The target is a PUA domain-containing protein from Thermoprotei.

Target sequence: MQIKREKPSKFELIQLKSVIAYQFGKEAVESIFKSNNSIEVSRYSTGRIRTVYINGEEALYFNPKIGLFSLSMYGASLIFPSIPKETKRIAVITEVFENYTKKTLLAPAVAWSTNDIRDGDEVFIVNENGELLALGKALLCHEEIKKIKRGKVALIKRKR

Starting minibinder: DDERRERRRRRRERDLEAAKIGMNVLIEDIMKSPMSKEEAKKLLKEFLDQYPFPDPFKEELEKLLKMLN

In silico complex, binder last:
């Protein structure tokens, strides 16, 4: 079954930009909604947006329970170079993460995190030099991540 | 308990800051668009009605809608 794709309405486009700015900042909006990018959506049966496609590729997934988006790795690649380096990052110790197979990121694997992280946030999992490795969902805020010696700090959602 | 309360307060502060960024983008787009005041109200009402949002973001949307009345 083919998923129907169509352009978002004018109202929907404005609303999308607002939610994305809320979640990821203004620079993410600028990267996603460049004039050269093709923007399409697929919908749930209710008519609500399900997936946002940028240049034919899945970029963002809408969660109707919370009204927020998660990113594909492609979506992350579009915004990651443009957002400030102190934005939503959890850095991992390279050697520990290289063969990491767990679904949760544990405290001993963490090298540093940025101070803007809230629990529940979509986060970029990076190497110690800040290069993108994966996407996750923070289970703890920054201050908790700093203090914790053992335990879960994030869910790992997607890896390269 | 005090740690949990402080954690919630910091989260709300960060959420409010992010919500204002989202509102600024929204306002800018509305102002740049050839859109009547009534169309802007409709856009905001549909936005509020269609999606469950975090409290600070929803609150800022409601404030914006009130400012247009």
């Amino acid at each position: 079954m083919q998923i129907k794709r169509e352009k978002p309405s004018k109202f929907e486009l404005i609303q999308l930009k607002s939610v994305i700015a809320y979640q990821f900042g203004k620079e993410a909006v600028e990267s996603i909604f460049k004039s050269n990018n093709s923007i399409e959506v697929s919908r749930y049966s209710t008519g609500r947006i399900r997936t946002v496609y940028i240049n034919g590729e899945e970029a963002l997934y809408f969660n109707p329970k919370i009204g927020l988006f998660s990113l594909s790795m492609y979506g992350a690649s579009l915004i990651f170079p443009s957002i400030p380096k102190e934005t939503k990052r959890i850095a991992v110790i390279t050697e520990v993460f290289e063969n990491y197979t767990k679904k949760t990121l544990l405290a001993p694997a963490v090298a540093w995190s940025t101070n803007d992280i809230r629990d529940g946030d979509e986060v970029f999992i990076v190497n110690e030099n800040g290069e993108l490795l994966a996407l996750g969902k923070a289970l703890l805020c920054h201050e908790e991540i700093k203090k914790i010696k053992r335990g879960k700090v994030a869910l790992i959602k997607r890896k390269r | 308990d005090d740690e949990r309360r402080e954690r919630r307060r910091r989260r709300r502060e960060r959420d409010l800051e992010a919500a204002k960024i989202g509102m600024n983008v929204l306002i800018e787009d509305i102002m740049k668009s050839p859109m009547s005041k009534e169309e802007a109200k409709k856009l905001l009402k549909e936005f509020l009605d269609q999606y469950p949002f975090p409290d600070p973001f929803k609150e800022e949307l409601e404030k914006l809608l009130k400012m247009l009345n």

Every structure and binding outcome described here comes from computation, not from experiment.

Round 1 gives the starting binder isoleucine in place of Arg10 and lysine in place of Arg14, both in helix 1. The pair is computed to be favorable and becomes the baseline. Ile10 rests against target Glu143, which Arg10 only grazed. Arg14 lay against target Asp116, whereas Lys14 forms a salt bridge with target Glu143, touches Arg118 and hydrogen-bonds to the backbone of Asn115 and Ile117. Its compact charged tip may suit this cluster of oxygens, though either edit could contribute.

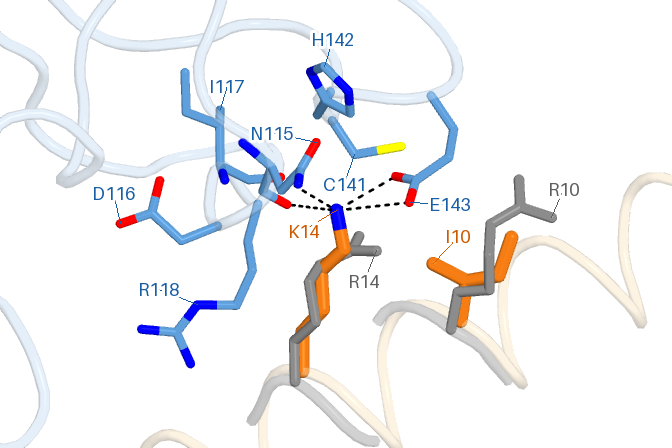
Lysine in place of Arg14 and isoleucine in place of Arg10, with old side chains gray, new ones orange, and target residues, including Asn115, Arg118 and Glu143, blue. Only one of the repeated predictions is pictured each time, with dashes for its possible hydrogen bonds; a bond that most other predictions lack is treated as absent in the text.

Round 2 tries serine in place of Ala19 in helix 1 and lysine in place of Pro52 in the loop after helix 2. This is computed to be favorable, and both edits join the baseline. Ser19, like the alanine, only brushes target Tyr22. Lys52 keeps proline's contacts with target Ile66 and Gly67 and adds hydrogen bonds to the target backbone at Lys65 and Gly67. The Gly67 bond links the main chains, plausibly because lysine has the backbone NH that proline lacks.

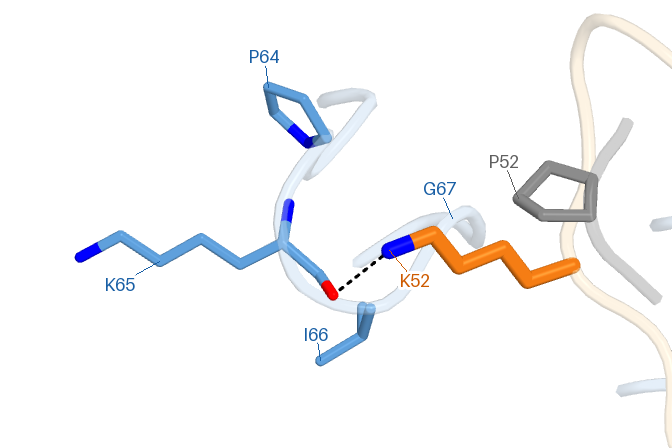
Lysine in place of Pro52, with target Lys65, Ile66 and Gly67.

In round 3, leucine in place of Ile30 in helix 1 and arginine in place of Gln50 in helix 2 are computed to be neutral, so the baseline stands. Both original residues were peripheral, and Leu30 makes no lasting contact. Arg50 meets target Arg48 and forms a salt bridge with target Glu12, but repulsion from nearby target Arg43 may cancel the gain.

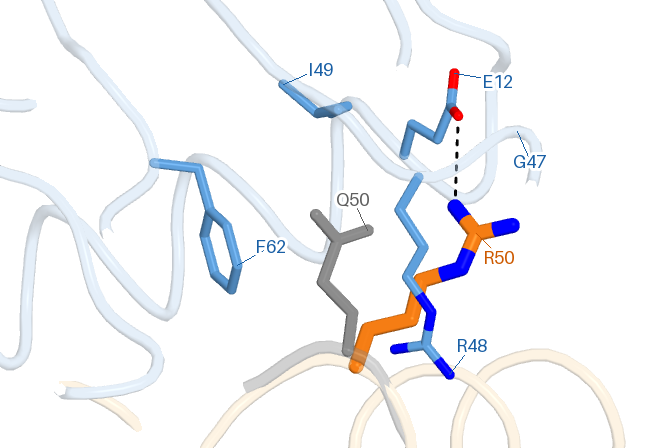
Arginine in place of Gln50, with target Glu12 and Arg48.

Round 4, with glutamate in place of Asp15 in helix 1 and tyrosine in place of Phe53 in the loop, is computed to be unfavorable. Glu15 touches target Arg118 but loses aspartate's salt bridge to it. Phe53 nestled against target Val19, Tyr22 and Leu68, while Tyr53 only skims the surface, perhaps because its hydroxyl is ill suited to that nonpolar patch.

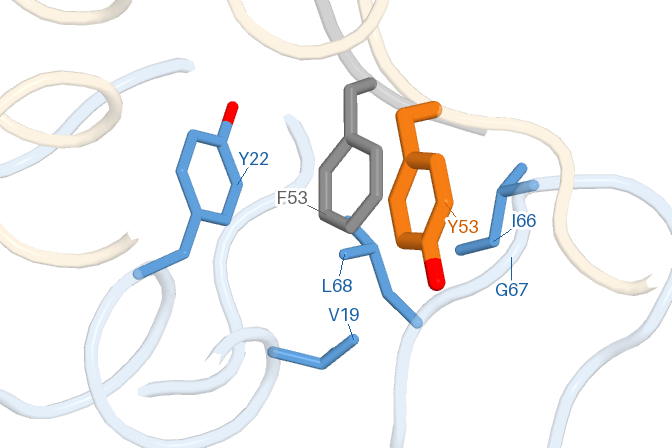
Tyrosine in place of Phe53, with target Val19, Tyr22 and Leu68.

Round 5 puts glycine in place of Ala18 in helix 1 and glutamate in place of Asp49 in helix 2. The result is computed to be unfavorable. Without its methyl group, binder position 18 nearly loses target Tyr22, and Glu49 gives up a backbone hydrogen bond with target Arg48. Either loss could matter, as could glycine's tendency to loosen helices.

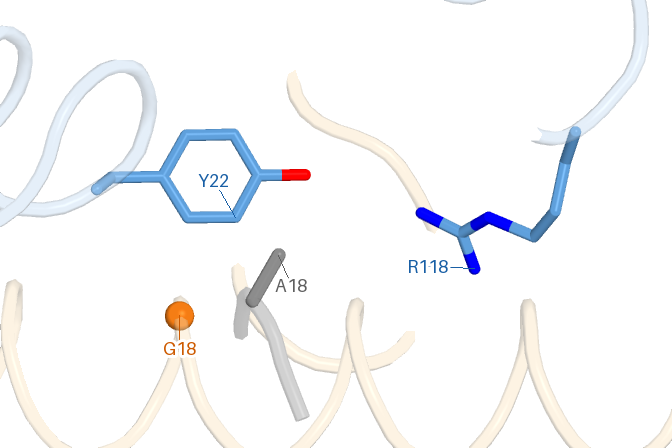
Glycine in place of Ala18, with target Tyr22 and Arg118.

Aspartate in place of Gly22 in helix 1 and valine in place of Phe57 in helix 3 make up round 6, which is computed to be strongly unfavorable. Gly22 had a backbone hydrogen bond with target Ser18; Asp22 instead presses against target Ser18 and Tyr22. Val57 retains the contact with target Tyr22. A charge crowded between closely fitting helices is the likelier cause, although it is not isolated.

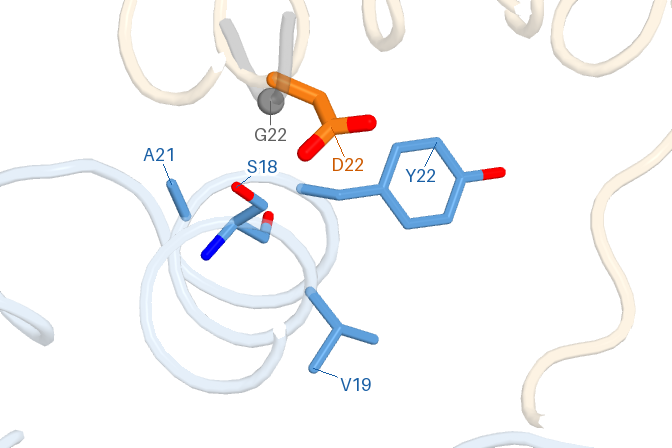
Aspartate in place of Gly22, with target Ser18 and Tyr22.

Round 7 edits helix 1, with asparagine in place of Arg11 and lysine in place of Asp15, and is computed to be unfavorable. Arg11, despite lying near the like charge of target Arg118, held target Asp119 through a salt bridge and a hydrogen bond to its backbone. Asn11 does neither, and Lys15 forfeits the salt bridge to target Arg118. Charge matching along this target loop appears to matter.

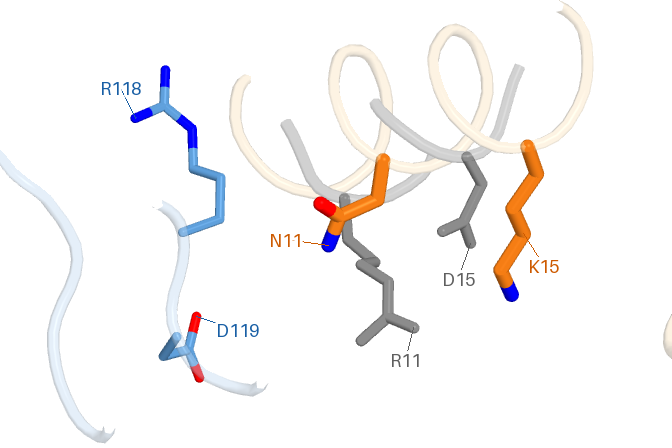
Asparagine in place of Arg11 and lysine in place of Asp15, with target Arg118 and Asp119.

For round 8, the binder takes alanine in place of Asp29 in helix 1 and valine in place of Phe47 in helix 2. The combination is computed to be strongly unfavorable. Phe47 spanned target Gln15, Ser18 and Val19, none of which Val47 holds, and Ala29 scarcely reaches target Ile14. The binder shifts and loses backbone hydrogen bonds with target Gln15 and Ser18, suggesting that the ring helps seat it.

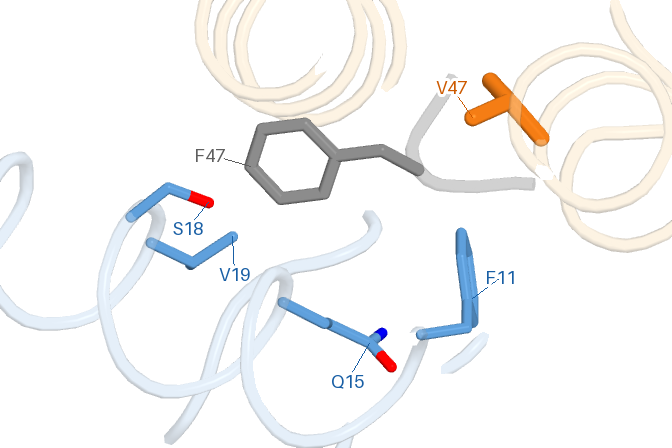
Valine in place of Phe47, with target Gln15, Ser18 and Val19.

Round 9 pairs valine in place of Lys14 with tyrosine in place of Lys42 in helix 2, and is computed to be unfavorable. Val14 lies against target Asp116 and Arg118 but cannot supply lysine's bonds to target Glu143 and Asn115. Tyr42 preserves the contact with target Phe11, so the missing amine at binder position 14 seems the better explanation.

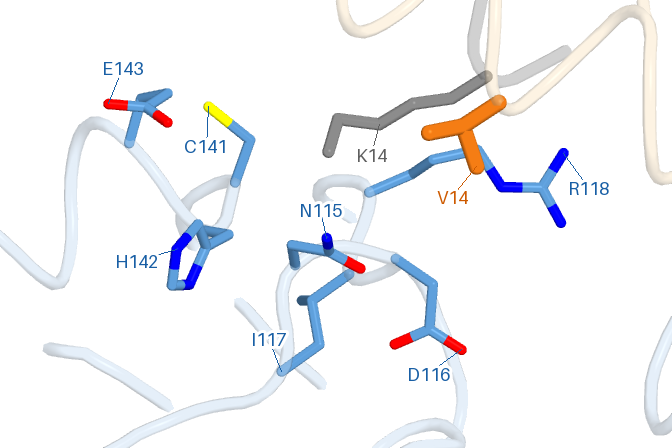
Valine in place of Lys14, with target Asn115, Asp116, Arg118 and Glu143.

With leucine in place of Ala18 and tryptophan in place of Phe47, round 10 is computed to be strongly unfavorable. Leu18 still meets target Tyr22. Trp47 keeps target Gln15 and Val19 but loses Ser18, and binder Ile10 and Lys14 shed packing contacts farther away. The added bulk may disturb how the helices sit.

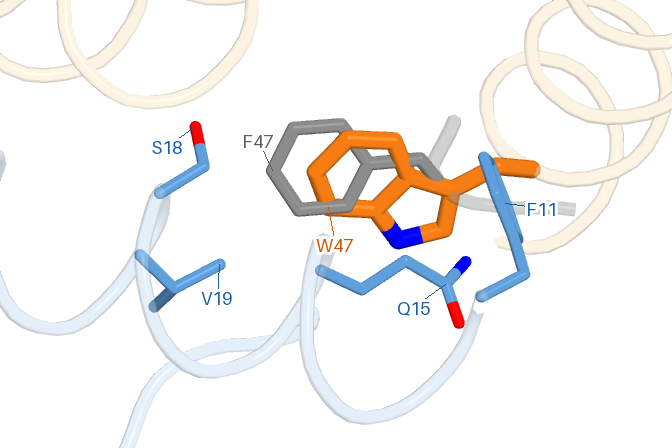
Tryptophan in place of Phe47, with target Gln15, Ser18 and Val19.

Round 11 brings leucine in place of Glu39 in helix 2 and leucine in place of Phe53. The effect is computed to be neutral, and neither edit is kept. Either residue at binder position 39 touches target Phe11. Leu53 retains only a glancing contact with target Leu68, and the contacts do not explain why the lost packing costs so little.

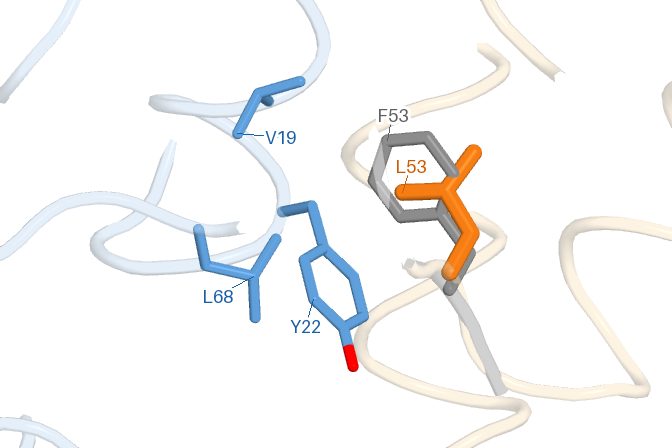
Leucine in place of Phe53, with target Val19, Tyr22 and Leu68.

In round 12, arginine in place of Ile10 and phenylalanine in place of Ala18 are computed to make little difference, leaving the baseline unchanged. Arg10 forms a salt bridge with target Glu143, and Phe18 extends beyond target Tyr22 to Asp116 and Arg118. The extra contacts bring no net gain, but binder position 18 seems to have room, which points toward Trp47 as the trouble in round 10.

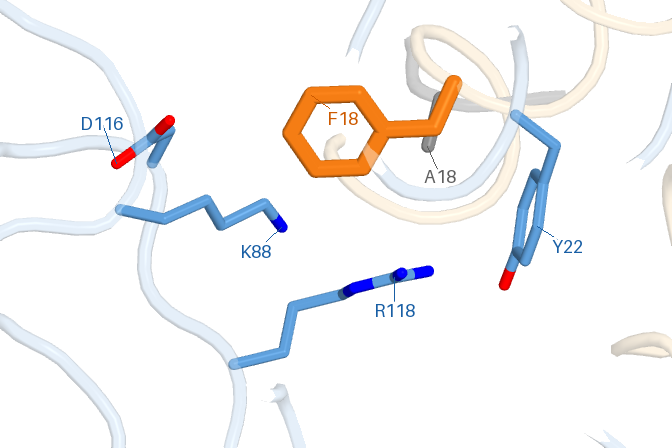
Phenylalanine in place of Ala18, with target Tyr22, Asp116 and Arg118.

Round 13 sets alanine in place of Arg11 and aspartate in place of Tyr51 in the loop. Together they are computed to be strongly unfavorable. Ala11 lets go of target Arg118 and Asp119. Tyr51 covered target Val19, Phe62 and Phe69, whereas Asp51 makes a salt bridge with target Arg48. That ion pair probably cannot repay the lost hydrophobic burial, though both edits remove interactions.

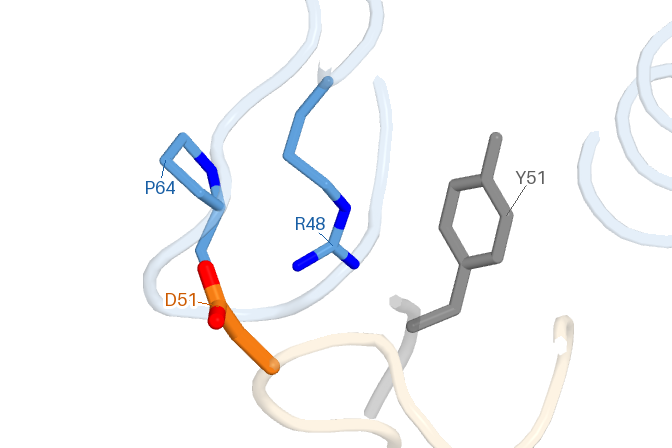
Aspartate in place of Tyr51, with target Arg48 and Pro64 and the old binder overlaid on the new pose.

Histidine in place of Leu26 in helix 1 and phenylalanine in place of Gln50 follow in round 14, and are computed to be strongly unfavorable. Leu26 sat against target Ser18, while Gln50 lay at the rim near target Arg48 and Phe62. The edited binder cannot be placed reliably on the target, so there are no new contacts to explain the result.

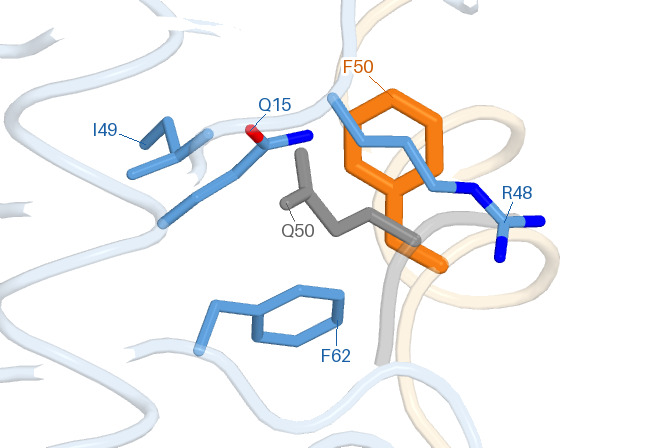
Phenylalanine in place of Gln50, with target Arg48, Ile49 and Phe62.

Round 15 combines alanine in place of Asp29 with valine in place of Leu43 in helix 2. This is computed to be neutral and is not carried forward. Ala29 stays against target Ile14. Val43 loses leucine's packing with target Ile14 and Gln15 but keeps the Phe11 contact and the backbone hydrogen bond with Gln15. Since Ala29 is tolerated here, Val47 probably drove the loss in round 8.

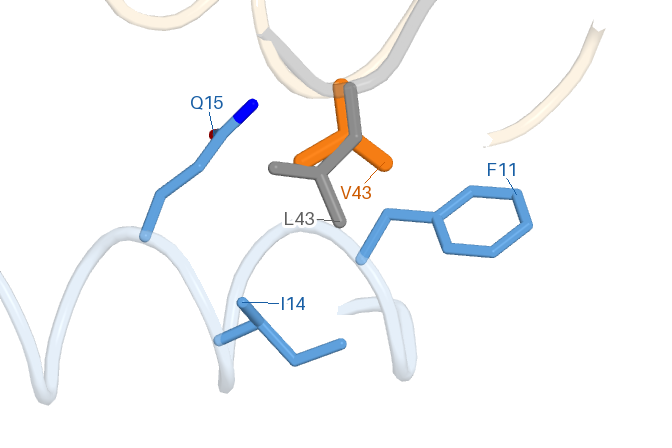
Valine in place of Leu43, with target Phe11, Ile14 and Gln15.

In round 16, phenylalanine in place of Leu43 and histidine in place of Phe53 are computed to be unfavorable. Phe43 touches target Phe11 and Ile14 but loses Gln15, hydrogen bond included, and His53 finds no stable partner. Leucine is tolerated at binder position 53 while the tyrosine and histidine designs fall behind, so polarity may matter more there than lost packing, though each came with another edit.

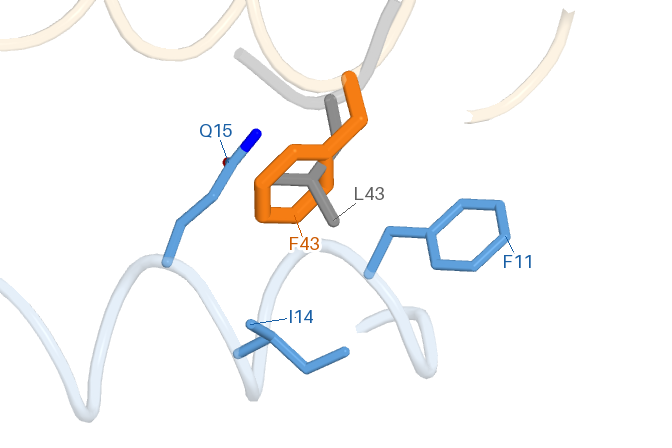
Phenylalanine in place of Leu43, with target Phe11, Ile14 and Gln15.

The best design is the baseline from round 2, carrying Ile10, Lys14, Ser19 and Lys52. It is computed to be far more favorable than the start, with a confidently predicted interface.

Final sequence: DDERRERRRIRREKDLEASKIGMNVLIEDIMKSPMSKEEAKKLLKEFLDQYKFPDPFKEELEKLLKMLN

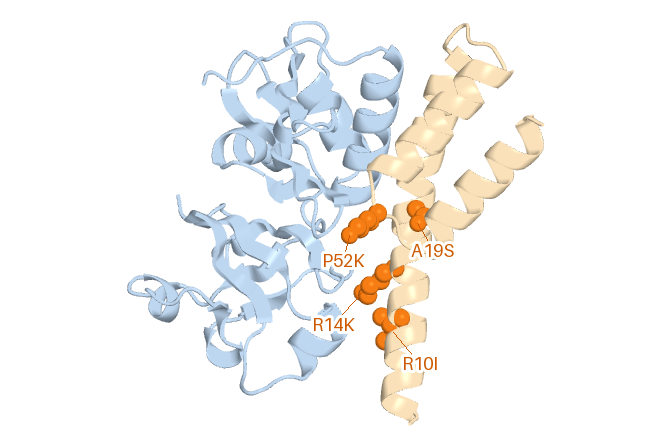
The whole final complex, with the target pale blue, the binder pale orange and the side chains that differ from the start as orange spheres.

Against this target, the predictions favor a closely fitted, mostly nonpolar center, although paired edits leave each position's role an inference. The binder does best with phenylalanine at 47 against target Gln15, Ser18 and Val19, tyrosine at 51 over target Val19, Phe62 and Phe69, and glycine at 22 beside target Ser18. Around these, the predictions favor a nonpolar residue at binder position 53, leucine or valine at 43, leucine at 26 and at least a methyl group at 18.

At the edges, they favor matched polar groups: binder Lys14 for target Glu143 and the Asn115 backbone, binder Arg11 for target Asp119, binder Asp15 for target Arg118, and binder Lys52 for the target backbone at Lys65 and Gly67. They argue against breaking those pairings, putting aspartate at binder position 22 or 51, shrinking or enlarging the side chain at 47, and placing a polar ring at 53.